Mutational analysis of a nanobody designed against QueD

The target is queuosine biosynthesis protein QueD: MKLGLTTEFDAAHSLPGYQGKCACMHGHTYQVEMVVEGEVGEDGFVIDFYQLKKIIGATLQELDHSCLNDTLPNPTAESIALWIAERLKKEMETTSIKLYSLKLWEGKNKWVLID

The starting nanobody, numbered sequentially like the target, is: EVQLVESGGGLVQPGGSLRLSCAASGRAISEFVMAWYRQAPGKGRELVAGILRSGRTLYADSVKGRFTISRDNAKNTLYLQMNSLRPEDTAVYYCVAGSAIYTSDSPEIRLVNAYWGQGTLVTVSS

A model of the two together, with the target as the first chain:
């Protein structure tokens, strides 16, 4: 069974070597759509949504209200999405669920999907 | 961990056919985007064909209409049917399991966190 959760964080970045509007420091709201998969337990849950929120919240806390360049050398939407997915996979190693997919939105119309 | 073992390579004449197999163990191939890559002598590795977890397939332009990727989840096996083979198809073919990354700005699919098989040689020669 699959469960989905959408959340947001705000961060700033600059893209060294990029040409155009993104060459300077910019702030963005990022939307994160996380889909996880697991089996329904004897209690009728795959995982408690509160626990799921804690998992994603712990990962995004490191990025929220920060300069992404301090965490990533070249914080493209792709590298941000990969970083989030890897951290979520680590957080889930001790759980009954697996990361199924991750979608990261930068603004309204740019997205990266890891499937 | 997943382990991938390719088979079915060999020597074939131009215009001939081969079917490659990739047996997976450790984890189910349904968990991954599966792909075939090839490396010709003196060249880099290139994507030949991929199959997404949804079952959607993609092909390099050079093999469209000639090659068919498929999978059998029950046998945990990936296949590549290669028809109308040409000398330029000569390469080591690799089975690859990973995750796909794609963006709204580019339809190009790239595999990340990939596991690779040892490769199987295909030689197309008279």
């Amino acid at each position: 069974m699959k469960l989905g959760l959408t959340t947001e964080f705000d961060a700033a970045h600059s893209l060294p070597g990029y040409q155009g509007k993104c060459a300077c420091m910019h702030g963005h709201t990022y939307q994160v759509e996380m889909v996880v998969e697991g089996e329904v337990g004897e209690d009728g849950f795959v995982i408690d949504f509160y626990q799921l929120k804690k998992i994603i919240g712990a990962t995004l806390q490191e990025l929220d209200h920060s300069c992404l360049n301090d965490t990533l050398p070249n914080p493209t939407a792709e590298s941000i999405a990969l970083w989030i997915a890897e951290r979520l996979k680590k957080e889930m190693e001790t759980t009954s669920i697996k990361l199924y997919s991750l979608k990261l939105w930068e603004g309204k119309n740019k997205w990266v999907l890891i499937d | 961990e997943v382990q991938l073992v390719e088979s079915g390579g060999g020597l074939v004449q131009p215009g001939g056919s081969l079917r490659l197999s990739c047996a997976a163990s450790g984890r189910a191939i349904s968990e991954f985007v599966m792909a075939w890559y090839r490396q010709a002598p003196g060249k880099g590795r290139e994507l030949v064909a991929g199959i997404l977890r949804s079952g959607r397939t993609l092909y390099a332009d050079s093999v469209k209409g000639r090659f068919t990727i498929s999978r059998d989840n029950a046998k945990n096996t990936l296949y590549l049917q290669m028809n109308s083979l040409r000398p330029e198809d000569t390469a080591v073919y690799y089975c690859v399991a990973g995750s796909a990354i794609y963006t709204s700005d580019s339809p190009e699919i790239r595999l990340v966190n990939a596991y690779w098989g040892q490769g199987t040689l295909v030689t197309v020669s008279s």

All structures and binding outcomes described here are computed predictions, not measurements.

(1) If the binder takes on T to S at position 103 and S to N at position 106, its predicted engagement with the target is enhanced. In CDR3, the smaller S103 still rests against target V112 but no longer against E78, while N106 makes no lasting contact. Binder Y102 gains contact with target W111, which may contribute. This variant becomes the incumbent.

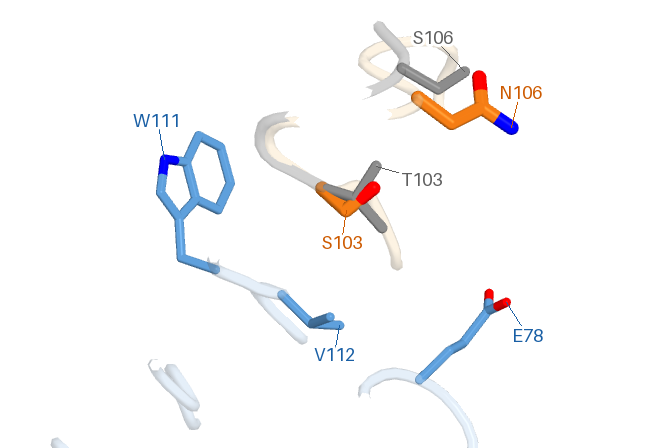
T to S at 103 and S to N at 106, with old side chains gray, new ones orange, and target E78, W111 and V112 blue. Here and below, any dashes link polar atoms that lie close in one sampled model; a bond that most other predictions lack is treated as absent in the text.

(2) Our model suggests that R to K at position 53, with V to F at position 112, enhances recognition of the target. In CDR2, K53 keeps the salt bridge to target D115 and the hydrogen bond to the backbone of target Y100. Binder F112 reaches target I114 as well as L82, plausibly covering this hydrophobic patch better than valine. Both mutations are carried forward.

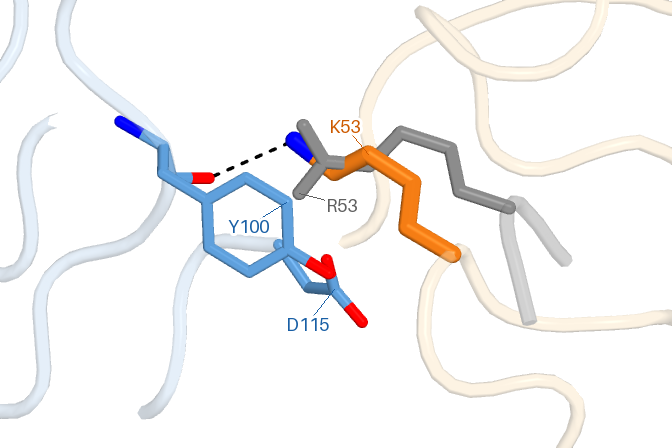
R to K at 53, beside target Y100 and D115.

(3) The binder receives A to M at position 100 and Y to I at position 102. The predicted outcome for binding is a large decline. Backbone hydrogen bonds to target D115 and L113 survive, but I102 lacks tyrosine's contact with target W111, and binder K53 loses its salt bridge. Either loss may matter, and the incumbent stays.

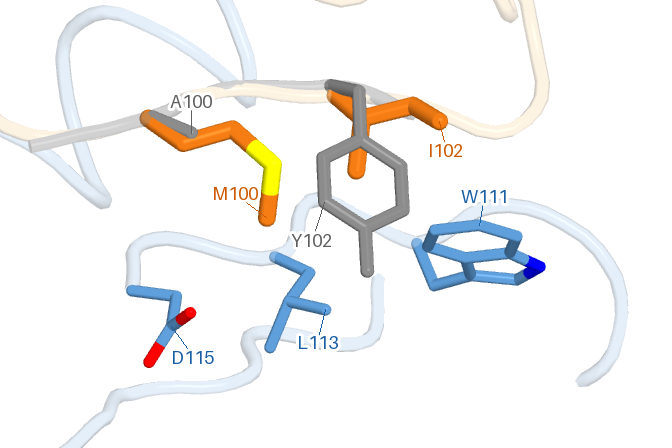
A to M at 100 and Y to I at 102, with target W111, L113 and D115.

(4) With L to N at position 58, A to M at 100, Y to I at 102 and L to M at 111, predicted binding improves. Unlike in round 3, M100 reaches target L113, I102 meets target W111, and the K53 salt bridge holds. Binder S103 also gains contact with target E78. Neither N58 nor M111 steadily touches the target, so the rescue is presumably indirect. All four mutations enter the incumbent.

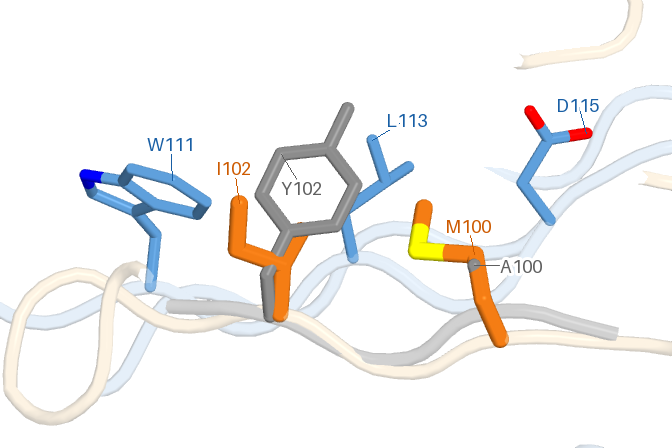
A to M at 100 and Y to I at 102, alongside target W111, L113 and D115.

(5) All told, the variant with V to Y at position 33 and S to R at position 54 is predicted to bind far more weakly. R54 gains contact with target Y100, but Y33 in CDR1 only grazes target D115, where valine sat closely, and binder M100 loses target L113. The bulky ring may fit poorly here. Neither mutation is kept.

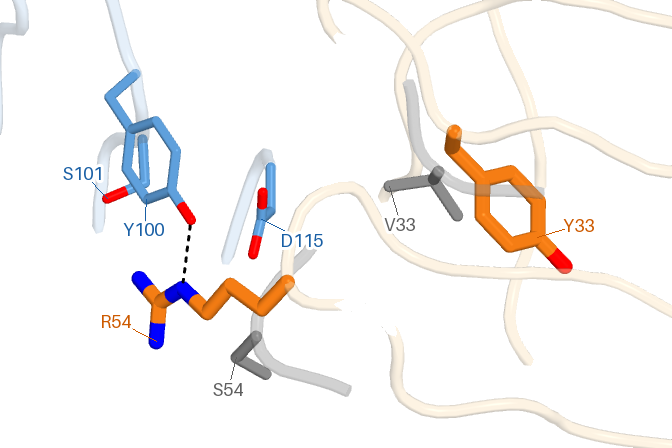
V to Y at 33 and S to R at 54, with target Y100, S101 and D115.

(6) If the binder takes on E to D at position 31 and K to R at position 53, its engagement is expected to be roughly preserved. Either acid at 31 only brushes target K98. R53 retains lysine's hydrogen bond to target Y100 and salt bridge to D115, suggesting that either basic residue serves. The incumbent is retained.

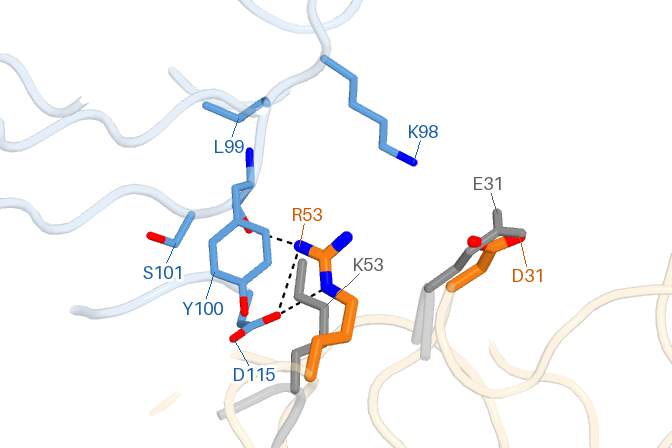
E to D at 31 and K to R at 53, near target K98, Y100 and D115.

(7) Our model suggests that L to H at position 52, S to N at 99, I to V at 102 and S to Y at 103 together greatly hinder recognition. The variant cannot be placed reliably and is dropped. In the incumbent, S103 hydrogen-bonds to target E78 and lies against V112, where tyrosine may not fit, although no single mutation can be blamed.

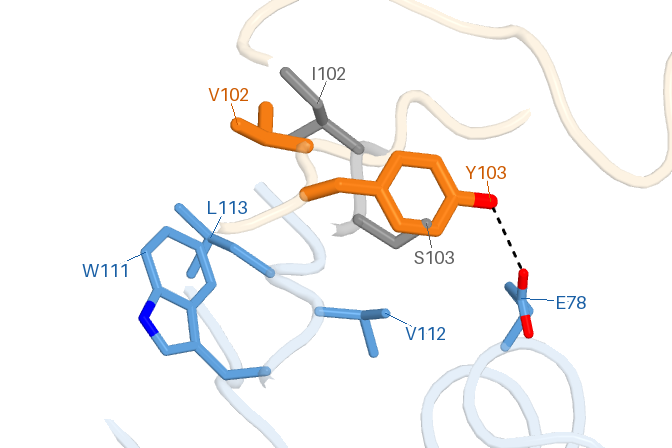
I to V at 102 and S to Y at 103, with target E78, W111, V112 and L113.

(8) The binder receives K to R at position 53 and S to T at position 103. The predicted outcome is a decline. T103 touches target E78 and V112 but lacks serine's hydrogen bond to E78. Since R53 is tolerated in round 6, this lost bond is the likelier cause. The incumbent stands.

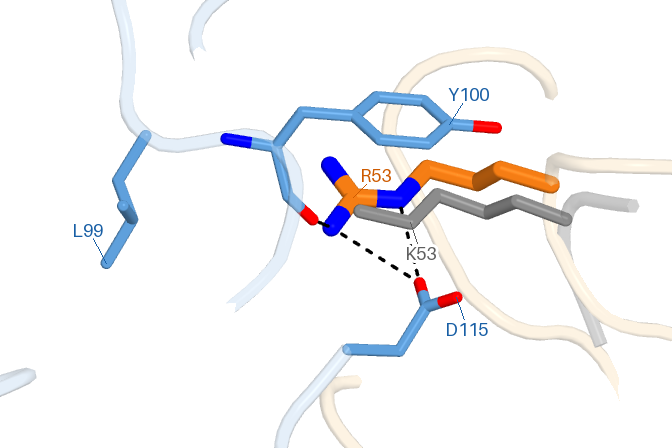
K to R at 53, beside target L99, Y100 and D115.

(9) With I to R at position 101 and F to L at position 112, predicted binding suffers severely, and no dependable arrangement emerges. The incumbent's I101 nestles among target E78, L82, V112 and I114, sharing L82 and I114 with binder F112. Burying a charge on this largely hydrophobic surface while shrinking its neighbor is probably costly. Both mutations are discarded.

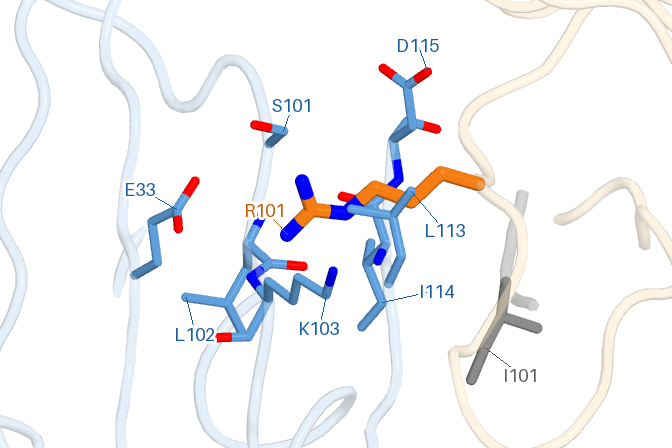
I to R at 101, overlaid on the incumbent's pose, near target L113, I114 and D115.

(10) The variant with L to W at position 52, I to F at 101, F to W at 112 and N to E at 113 is predicted to bind far more weakly. Its placement is uncertain, and it is set aside. Larger rings at 101 and 112 may overcrowd target L82 and I114, though the other mutations could also contribute.

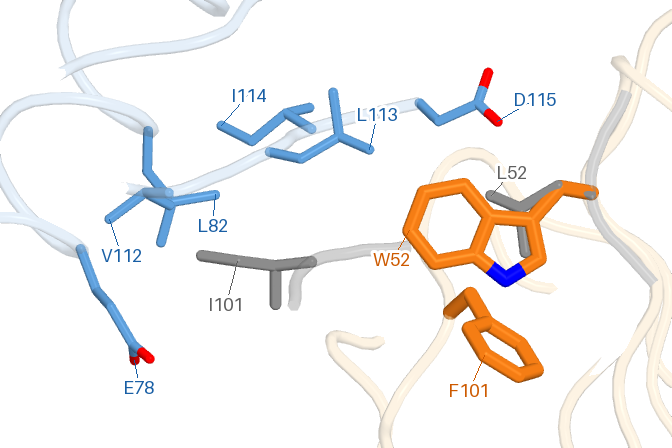
L to W at 52 and I to F at 101, overlaid on the incumbent's pose, with target L82, V112, I114 and D115.

(11) If the binder takes on I to R at position 101 and S to R at position 103, its engagement is expected to be greatly impaired. Nearby target E78 might seem to invite arginine, yet no credible complex forms. As in round 9, a long charged side chain probably cannot replace isoleucine's hydrophobic fit. The incumbent remains.

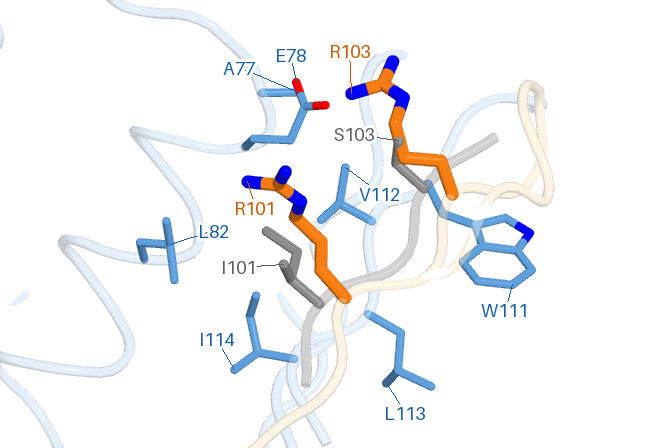
I to R at 101 and S to R at 103, with target E78, L82, V112 and I114.

(12) Our model suggests that K to Y at position 53, S to T at 103, D to E at 105 and R to Q at 110 sharply hinder recognition. The new contacts are unresolved, but the mutations remove the charges that pair binder K53 with target D115 and binder R110 with target E78. This plausibly compounds the cost of threonine inferred in round 8. None is kept.

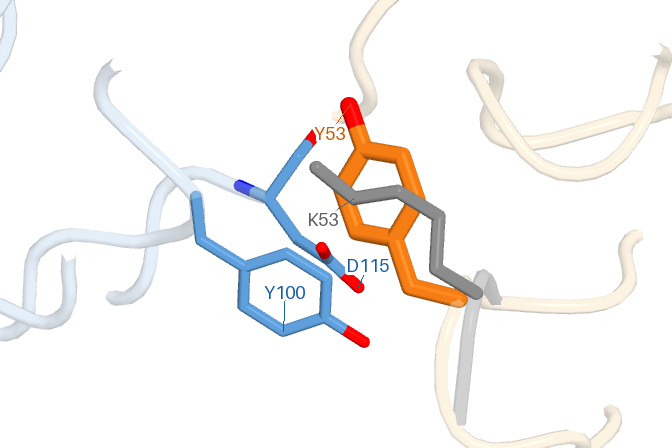
K to Y at 53, overlaid on the incumbent's pose, beside target Y100 and D115.

(13) The binder receives K to R at position 53 and I to N at position 102. The predicted outcome is essentially no change. N102 no longer packs against target L113, but keeps its backbone hydrogen bond there and its contact with target W111. Position 102 therefore appears not to require a hydrophobic side chain. The incumbent is unchanged.

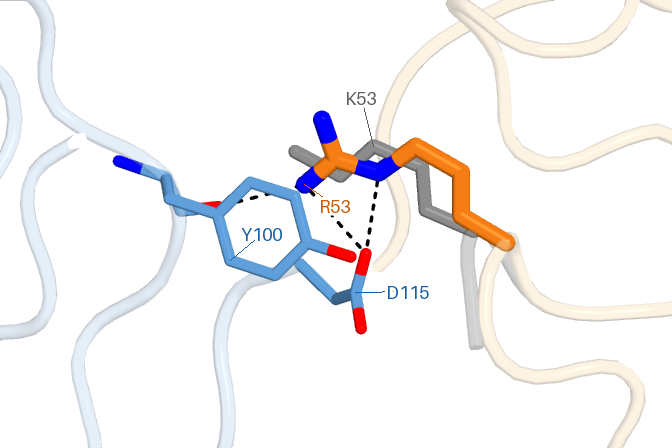
K to R at 53, with target Y100 and D115.

(14) With K to R at position 53 and M to A at position 100, predicted binding suffers. A100 keeps the backbone hydrogen bond to target D115 but gives up methionine's packing against L113 and D115. Binder I102 and S103 also loosen from target L113 and E78, respectively. Given the tolerance of R53 elsewhere, methionine seems useful in this background, and the incumbent stays.

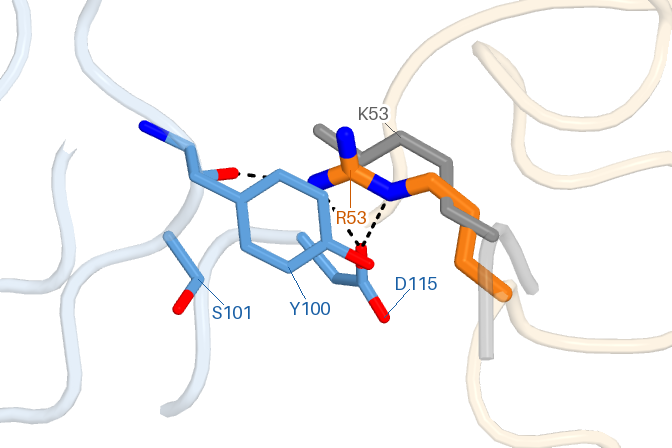
K to R at 53, near target Y100, S101 and D115.

(15) All told, the variant with S to Y at position 99 and D to W at position 105 is predicted to bind far more weakly. It lacks a reliable placement and is dropped. The incumbent's S99 only skims target K89 and D115, as D105 does target K110, so lost contacts do not explain the result.

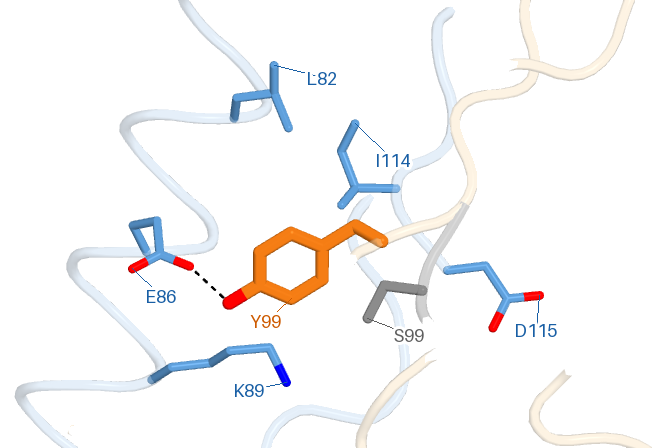
S to Y at 99, with target L82, E86, K89, I114 and D115.

(16) If the binder takes on S to N at position 99 and S to L at position 104, its predicted engagement is severely impaired, leaving the complex ill defined. The incumbent's S104 lies against target W111 and hydrogen-bonds to its backbone. Leucine removes the hydroxyl and adds bulk, which may disrupt this pairing, though N99 could share the blame. Neither is retained.

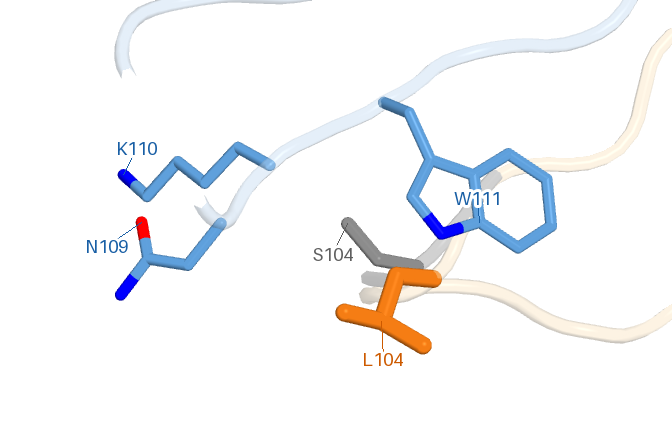
S to L at 104, beside target N109, K110 and W111.

(17) Our model suggests that I to R at position 102, with S to T at position 103, greatly hinders recognition. No trustworthy binding mode is found, and the variant is discarded. T103 accompanies a smaller decline in round 8, so arginine probably adds a penalty, its length and charge being ill suited to target W111 and L113.

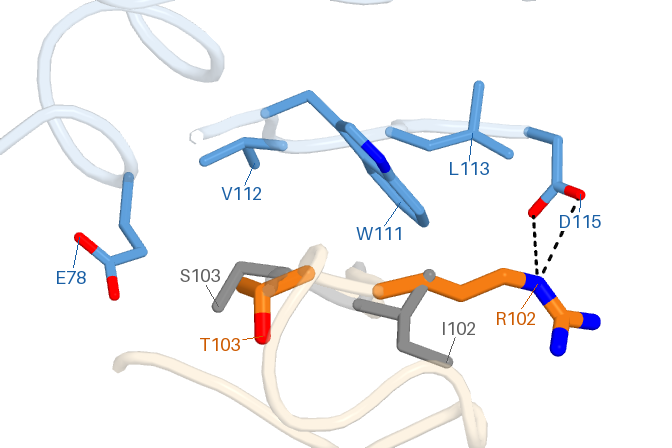
I to R at 102 and S to T at 103, with target E78, W111, V112 and L113.

(18) The binder receives S to I at position 99 and M to P at position 100. The predicted outcome is a steep decline, with no settled placement. Proline lacks an amide hydrogen and constrains the chain, so it may break the backbone pairing with target D115. The effect of I99 cannot be separated, and neither mutation is kept.

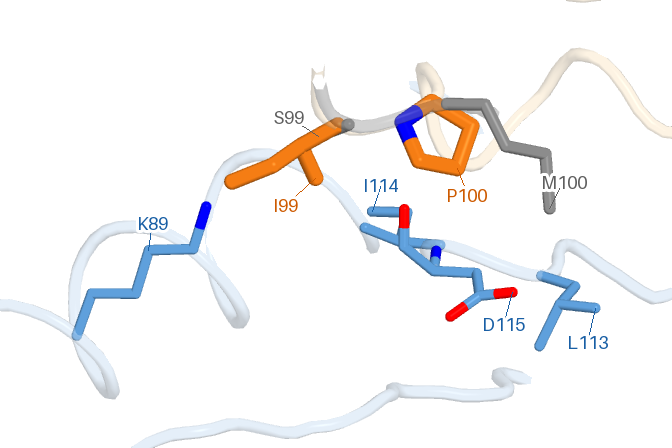
S to I at 99 and M to P at 100, overlaid on the incumbent's pose, with target K89, L113, I114 and D115.

The best design is the incumbent from round 4, predicted to bind far better than the starting nanobody, with moderate confidence in its interface: EVQLVESGGGLVQPGGSLRLSCAASGRAISEFVMAWYRQAPGKGRELVAGILKSGRTNYADSVKGRFTISRDNAKNTLYLQMNSLRPEDTAVYYCVAGSMIISSDNPEIRMFNAYWGQGTLVTVSS

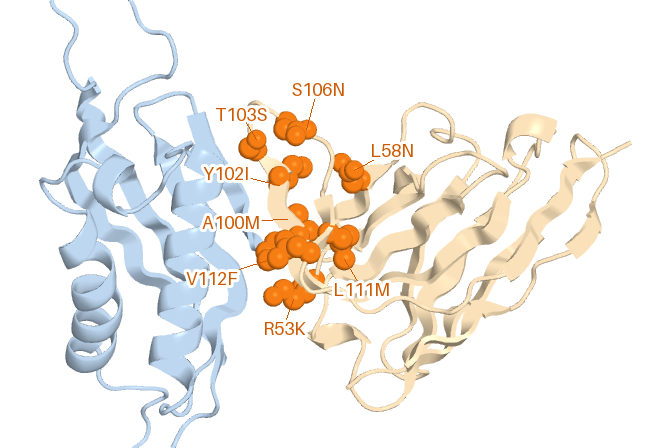
The final complex, with the target pale blue, the binder pale orange and side chains that differ from the start as orange spheres.

The predictions favor a binder whose CDR3 runs alongside the target strand from W111 to D115, with binder positions 100, 102 and 104 pairing backbone to backbone with target D115, L113 and W111. Methionine suits position 100 in the presence of N58 and M111, isoleucine or asparagine serves at 102, and small, hydrogen-bonding serines suit 103 and 104. Hydrophobic I101 and F112 cover the patch around target L82 and I114. Positive charges complete the interface: lysine or arginine at 53 meets target D115, which binder V33 also touches, and binder R110 meets target E78.

The predictions disfavor arginine at 101 to 103, proline at 100, loss of the charges at 53 and 110, and larger side chains at 33, 99, 101, 103 or 104. Because every round combines mutations, these preferences for individual positions remain inferences.